Researcher: The target is a protein-tyrosine-phosphatase, and the site spans strands, loops and a little helix. The binder is an antibody Fv.

Target sequence: MERWFHPSVSGVDAEKLLLERGFDGSFLARLSSSNPGAFTLSVRRGKEVTHIKIQNNGDFFDLYGGEKFATLSELVQYYMENGGQLKEKNGQIIELKQPLICAEPTTER

Starting binder: VH: QVQLVESGGGLVKPGGSLRLSCAASGFTINKYDMTWIRQAPGQGLEWVSYIRAGSDNAYYADSVKGRFTISRDNAKNSLFLQMNSLRVEDTAVYYCARDQQQGWLDVWGQGTTVTVSS VL: DIQMTQSPSSLSASVGDRVTITCRASQSVDDDLNWYQQKPGKAPKLLIYAAKYLQSGVPSRFSGSGSGTDFTLTISSLQPEDFATYYCQQDENLENLTFGQGTRLEIK

The predicted pose of the binder on its target:
Amino acid sequence: MERWFHPSVSGVDAEKLLLERGFDGSFLARLSSSNPGAFTLSVRRGKEVTHIKIQNNGDFFDLYGGEKFATLSELVQYYMENGGQLKEKNGQIIELKQPLICAEPTTER
Amino acid sequence: QVQLVESGGGLVKPGGSLRLSCAASGFTINKYDMTWIRQAPGQGLEWVSYIRAGSDNAYYADSVKGRFTISRDNAKNSLFLQMNSLRVEDTAVYYCARDQQQGWLDVWGQGTTVTVSS
Amino acid sequence: DIQMTQSPSSLSASVGDRVTITCRASQSVDDDLNWYQQKPGKAPKLLIYAAKYLQSGVPSRFSGSGSGTDFTLTISSLQPEDFATYYCQQDENLENLTFGQGTRLEIK
């Protein structure tokens, strides 16, 4: 489950990985490059990749709104199981269908 | 039919106070992050303040911290900016804007003008 | 803060020209880059979000490209109503949004 976390991957690298090795609905989670301690979901939709920011305020994780979760793993599981709840900025639904597995072991925080 | 309308601008002396209002229609203001953006005469856009959906968590540009307070009144479906200790450099058109999702400012009001001069 | 630098600061072009405006971020903002058009005396209007997607109602002559630190807004065939100032804005850091300084486009 935590194998979807790519601690060493930038947003540009995430796009390349998802376009090269993924399919529609492939996703990964990574560290934010600009906001230390924050996370980002990178999700492939067709031939495009979108990035969705994850808030971590010490008390909970969310997508800057929506359901609140105690852990990042719970957030990811929720959106994998509840297709249609995740939307990108243009209102299109994004589904977390399959994780892109990190070759290195992930570390849950 | 989504709309934002600002009001409360005017002429004020340095050190004075003003309270700006932003009335929302066509959507529930508490469900979106809301922001104030200002534009000094002949200048570009400058972010002023941001308030999170469903909460009182607010963020401010360094230039206004301690002087400005953003707030929301859900019963009036309105956003406010309380501006204290005003300075000449606060002279600007003030816009309120809706953050559709994660920084996408998709709805803007028409702006209200604040002039700070002696 | 993430600094956004637009180029050029102003330009003049003729109706029908292809126009490009660039925006450079001081650090990577992934695709979290939006473009706004502002006409004199009016509020800004969202044109492009997430670097490349057109907001509803925006003419197809507008397009955006780029990721990371370098972004481009293109108008493929300039129209008289495109006289305006254009701003880029990053939203990678939602707790401190920043705008470019603007590019004023004048129609000859």

Modeller: All structures and outcomes here are computed predictions, plausible but unverified by measurement. H: and L: mark the binder's heavy and light chains; target residues have no prefix. Numbering is sequential along each chain, not an antibody scheme. Initially, L:Asp30 forms a salt bridge with Arg30, L:Asp32 with Lys53 and Lys89, and L:Asp91 with Lys53. Each mutant is compared with the template, the best design so far.

Researcher: Give me a call on L:asparagine 93 to aspartate with L:leucine 94 to isoleucine: keep, cut, or indifferent?

Modeller: Cut; predicted binding worsens. In CDR-L3, L:Asn93 grazes Ser34 and Asn35, while L:Leu94 rests against Lys53 and Tyr64. The mutant cannot be placed reliably, leaving the cause unclear.

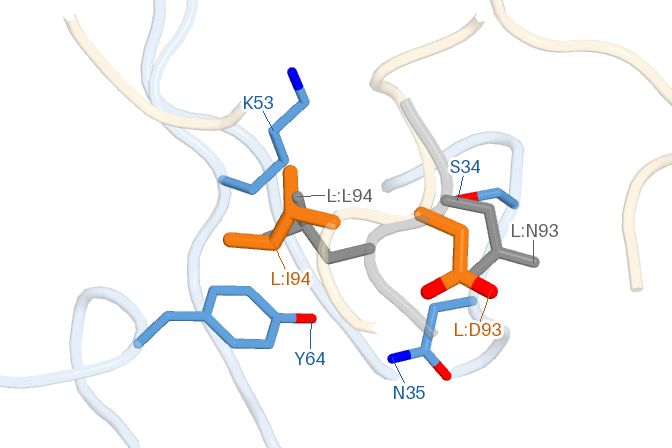
L:Asp93 and L:Ile94 near Ser34, Asn35, Lys53 and Tyr64, with old side chains gray, new ones orange and target residues blue. The close-ups each come from a single predicted structure, whose polar contacts are dashed; the discussion ignores those that don't recur across predictions.

Researcher: Would you expect H:arginine 52 to tyrosine with L:tyrosine 49 to valine to help engagement?

Modeller: No, predicted engagement is about the same, so the template stays. Either CDR-H2 residue lies against Tyr64. Framework L:Val49 loses the tyrosine's contacts with Lys89 and Asn90, perhaps offset by a new hydrogen bond from L:Glu95 to Tyr64.

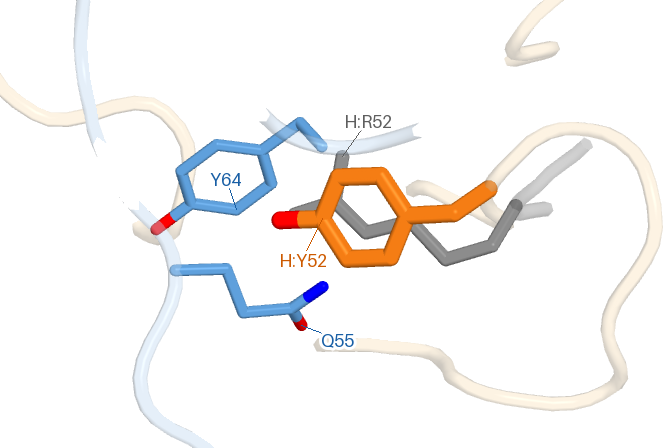
The H:Tyr52 substitution, with Gln55 and Tyr64.

Researcher: What is the expected affinity change for L:tyrosine 53 to proline with L:leucine 94 to isoleucine?

Modeller: None to speak of, so neither is kept. Proline gives up CDR-L2 hydrogen bonds to Arg45 and Glu48, suggesting they are dispensable here. L:Ile94 preserves leucine's contacts.

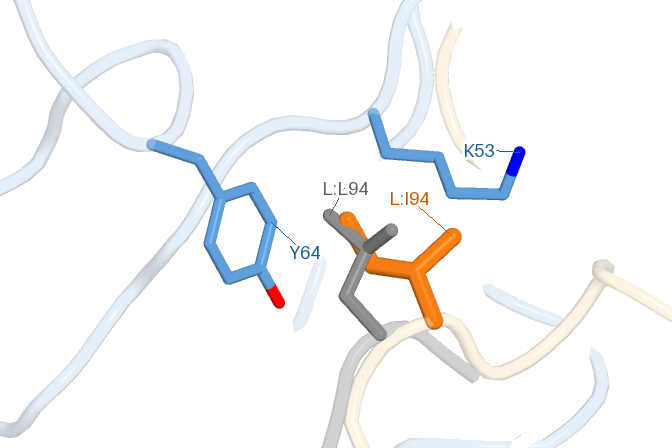
The L:Ile94 substitution, with Lys53 and Tyr64.

Researcher: Does L:asparagine 93 to tyrosine with L:leucine 94 to isoleucine make a better binder?

Modeller: No, a worse one is predicted, with no dependable pose. Since L:Ile94 is tolerated in the previous mutant, suspicion falls on replacing the small, neutral L:Asn93 beside Ser34 and Asn35.

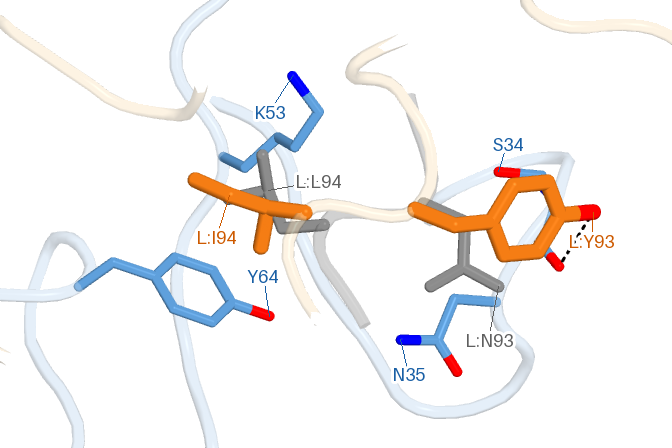
The L:Tyr93 and L:Ile94 substitutions, with Ser34, Asn35, Lys53 and Tyr64.

Researcher: Keep or cut H:glutamine 101 to glycine with L:aspartate 91 to serine?

Modeller: Keep; predicted binding improves greatly, making this the template. In CDR-H3, glycine trades faint contacts around Glu88 for one with Tyr64. L:Ser91 loses the Lys53 salt bridge but retains its backbone hydrogen bond. Elsewhere, L:Asp31 gains a hydrogen bond to Thr50, L:Tyr53 gains one to Glu88, and L:Ala50 meets Lys89. Smaller side chains may let the interface resettle, though neither substitution alone can be credited.

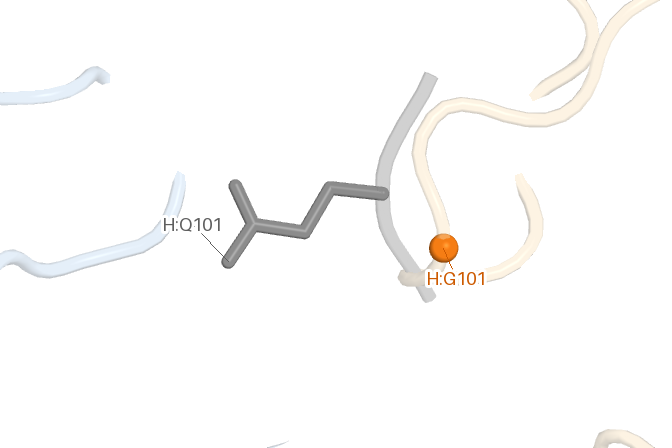
The H:Gly101 substitution, with the old binder laid onto the new pose.

Researcher: Should H:glycine 101 to lysine with L:aspartate 32 to tyrosine help engagement?

Modeller: No, it is predicted to hinder it severely. H:Lys101 finds no lasting contact. In CDR-L1, L:Tyr32 hydrogen-bonds to the His51 and Lys53 backbones and adds packing, but both lysine salt bridges disappear. An aromatic ring may be a poor replacement for that charge.

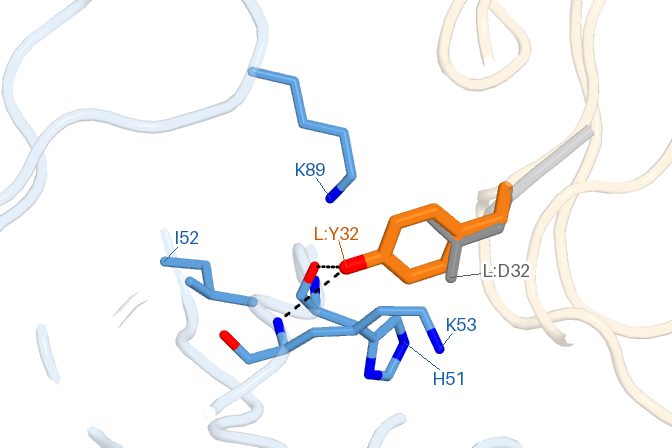
The L:Tyr32 substitution, with His51, Lys53 and Lys89.

Researcher: How should affinity change with L:glutamate 92 to isoleucine and L:leucine 94 to isoleucine?

Modeller: A decrease is predicted. L:Glu92 hydrogen-bonds to Ser33 and Ser34, whereas L:Ile92 holds only Ser34, through its backbone and packing. L:Ile94 loses Lys53, and L:Asn93 loses Ser34. A branched hydrophobic residue may suit this polar loop poorly.

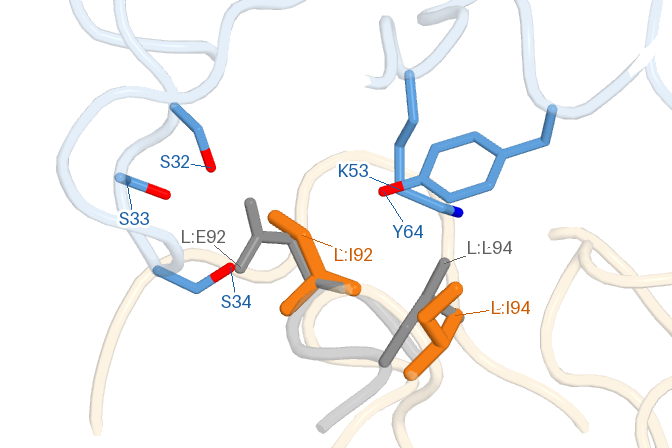
The L:Ile92 and L:Ile94 substitutions, with Ser33, Ser34, Lys53 and Tyr64.

Researcher: Is the binder better with L:lysine 52 to tryptophan and L:tyrosine 53 to glutamine?

Modeller: No, it is modelled as worse. Tryptophan only skims Arg45 and Glu48, forfeiting lysine's salt bridge to Glu48. L:Gln53 hydrogen-bonds to Asn90 instead of Glu88, and L:Asp31 releases Thr50. The lost charge pair may contribute.

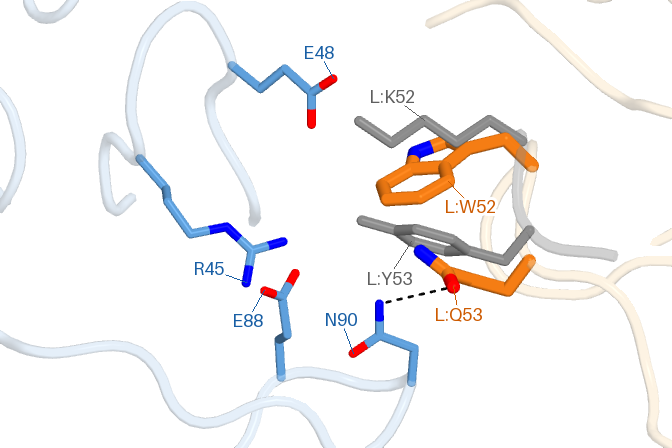
The L:Trp52 and L:Gln53 substitutions, with Arg45, Glu48, Glu88 and Asn90.

Researcher: Your call on H:tryptophan 104 to phenylalanine with L:glutamate 92 to glycine?

Modeller: Keep both in the template; predicted binding improves. H:Phe104 largely withdraws from Lys89, which H:Gln102 now contacts. L:Gly92 bonds to Ser34 through its backbone, L:Ile2 meets Ser34, and L:Gln27 bonds to the Ser33 backbone. Hydrogen bonds to Thr50, Glu88 and Glu15 are lost, but a closer fit at the serine loop may outweigh them.

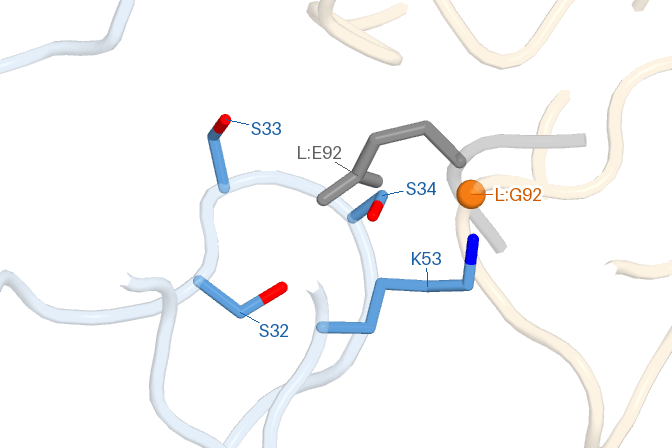
The L:Gly92 substitution, with Ser32, Ser33, Ser34 and Lys53.

Researcher: Would L:valine 29 to alanine with L:aspartate 30 to isoleucine help engagement?

Modeller: No, a large loss is predicted, with no trustworthy pose. L:Val29 only brushes Ser34, while L:Asp30 pairs with Arg30 and leans on His51, so removing the acid is a plausible cause.

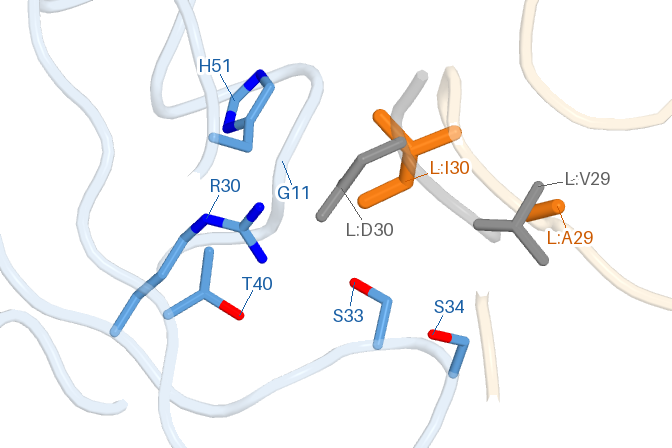
The L:Ala29 and L:Ile30 substitutions, with Arg30, Ser34 and His51.

Researcher: What affinity change is expected for L:aspartate 32 to threonine with L:glycine 92 to alanine?

Modeller: A large predicted decrease, and placement becomes uncertain. Threonine cannot replace the salt bridges to Lys53 and Lys89, and alanine's methyl might disturb the backbone bond to Ser34. Either could be responsible.

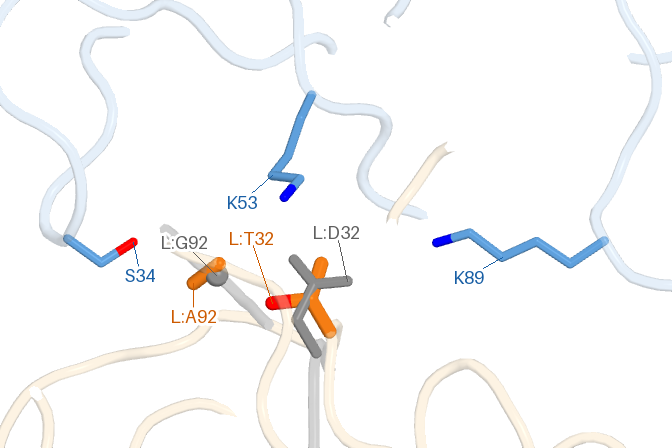
The L:Thr32 and L:Ala92 substitutions, with Ser34, Lys53 and Lys89.

Researcher: Does L:serine 28 to glycine with L:leucine 94 to isoleucine make a better binder?

Modeller: Yes, it is predicted to, and it becomes the template. Where serine hardly reaches the target, L:Gly28 makes a backbone hydrogen bond to Ser33. L:Ile94 keeps Tyr64 but loses Lys53. H:Arg52 gains a bond to the Tyr64 backbone, and L:Ser67 regains Glu15. Earlier L:Ile94 mutants bring no gain, hinting that glycine's flexibility matters, though it is not isolated.

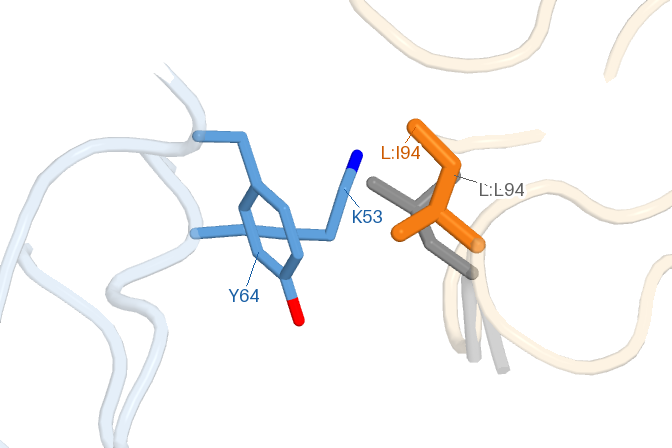
The L:Ile94 substitution, with Lys53 and Tyr64.

Researcher: Keep or cut L:aspartate 31 to threonine with L:glycine 92 to proline?

Modeller: Cut; predicted binding worsens sharply, and no reliable pose emerges. The template's L:Asp31 now forms a salt bridge with Lys89, which threonine cannot. Proline may also distort the backbone facing Ser34.

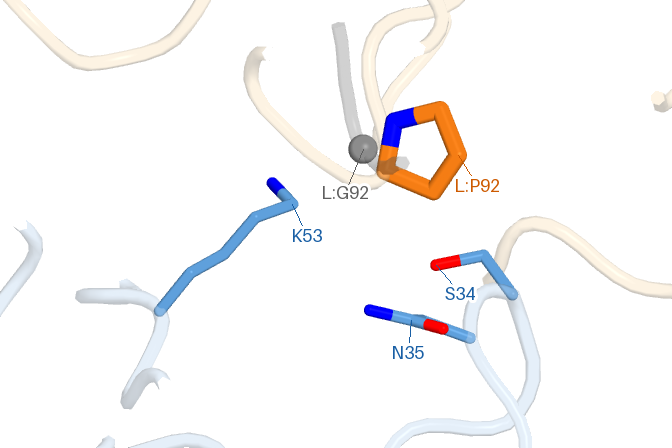
The L:Pro92 substitution, with Ser34, Asn35 and Lys53.

Researcher: Would you expect H:arginine 52 to glutamine with L:glycine 92 to proline to help?

Modeller: No, modelled engagement is far poorer. Glutamine loses Tyr64 and merely grazes Gln55, while proline loses the Ser34 bond. L:Gln27 and L:Ile94 also let go, suggesting that both patches loosen.

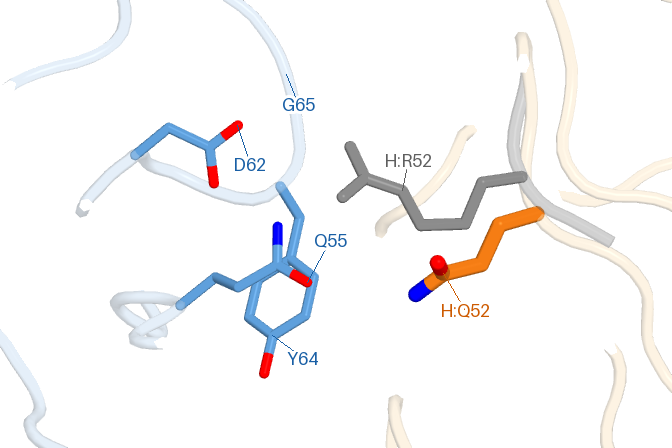
The H:Gln52 substitution, with Gln55, Tyr64 and Gly65.

Researcher: What should H:isoleucine 29 to leucine with L:aspartate 30 to glutamate do to affinity?

Modeller: A steep decrease is predicted. Neither CDR-H1 residue holds the target, and L:Glu30 keeps aspartate's contacts with Arg30 and His51. H:Arg52 and L:Ser67 lose their hydrogen bonds. The longer acid might shift the binder, but local contacts don't explain this drop.

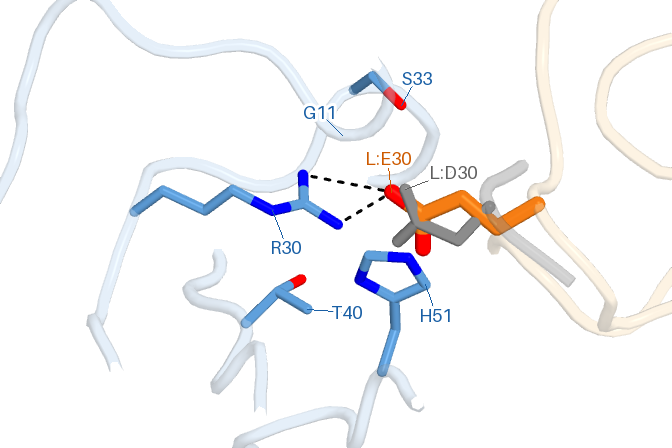
The L:Glu30 substitution, with Arg30, Thr40 and His51.

Researcher: Does L:valine 29 to isoleucine with L:glycine 92 to histidine improve the binder?

Modeller: No, it is predicted to be much worse. L:Ile29 loses valine's faint serine contacts. Histidine keeps the Ser34 backbone bond and adds a bond to Ser33, yet L:Ile2 and L:Gln27 leave that loop, and H:Arg52 loses its hydrogen bond. Added bulk may displace the neighbours.

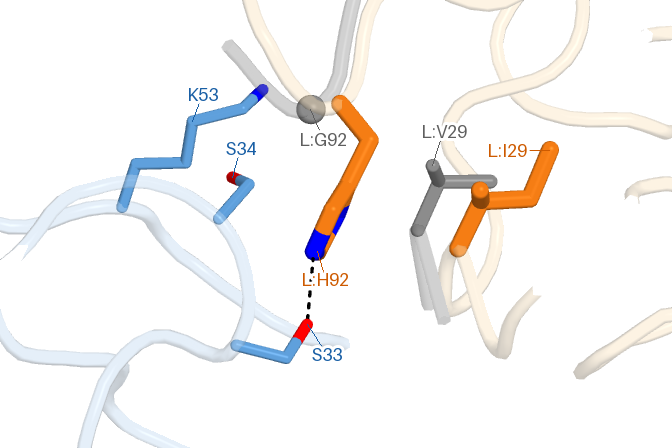
The L:Ile29 and L:His92 substitutions, with Ser33, Ser34 and Lys53.

Researcher: Your call on L:tyrosine 53 to proline with L:isoleucine 94 to glutamate?

Modeller: Cut; computed binding worsens greatly. Glutamate keeps Tyr64 and adds a Lys53 salt bridge, but proline abandons Asn90, L:Lys52 loses Glu48, and H:Arg52 and L:Gly28 lose hydrogen bonds. Since an earlier template tolerates L:Pro53, glutamate or the changed context may be responsible.

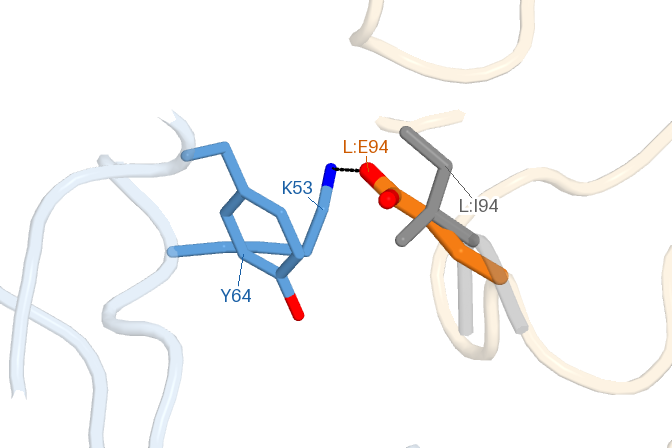
The L:Glu94 substitution, with Lys53 and Tyr64.

Researcher: Should L:alanine 50 to arginine with L:glycine 92 to phenylalanine help engagement?

Modeller: No, it is expected to hinder it badly, and the pose is unresolved. L:Ala50 sits against Lys89, which could repel arginine, while phenylalanine may crowd Ser34.

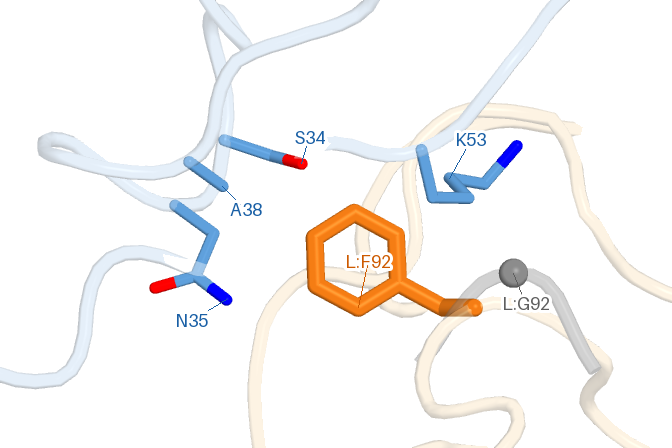
The L:Phe92 substitution, with Ser34, Asn35, Ala38 and Lys53.

Researcher: Which design is best overall?

Modeller: The one carrying H:Gly101, H:Phe104, L:Gly28, L:Ser91, L:Gly92 and L:Ile94. It has a confidently modelled interface and is predicted to bind far better than the start.

Its sequence: VH: QVQLVESGGGLVKPGGSLRLSCAASGFTINKYDMTWIRQAPGQGLEWVSYIRAGSDNAYYADSVKGRFTISRDNAKNSLFLQMNSLRVEDTAVYYCARDQGQGFLDVWGQGTTVTVSS VL: DIQMTQSPSSLSASVGDRVTITCRASQGVDDDLNWYQQKPGKAPKLLIYAAKYLQSGVPSRFSGSGSGTDFTLTISSLQPEDFATYYCQQSGNIENLTFGQGTRLEIK

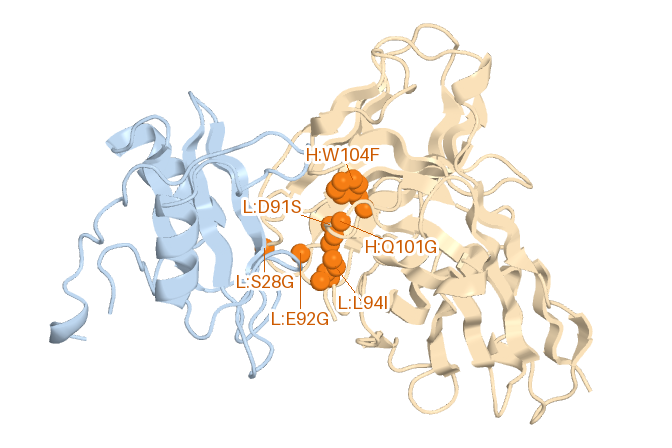
The final complex, with the target pale blue, the binder pale orange and side chains that differ from the start as orange spheres.

Researcher: What does this target want from a binder?

Modeller: The predictions favor acids facing its basic residues: L:Asp30 at Arg30, L:Asp31 at Lys89, and L:Asp32 at Lys53 and Lys89. L:Lys52 supplies the opposite charge for Glu48. At Ser33 and Ser34, they favor backbone hydrogen bonds from L:Gly28 and L:Gly92, with L:Asn93 alongside. Tyr64 is held by H:Arg52 and the aliphatic L:Ile94, and small residues appear to suit H:101, L:50 and L:91.

They argue against neutralizing those CDR-L1 aspartates, lengthening L:Asp30, replacing L:Gly92 or L:Asn93, or putting positive charge beside Lys89. Because the substitutions come in pairs, each preference remains an inference, and an extra salt bridge or hydrogen bond seems worth little if the surrounding contacts are lost.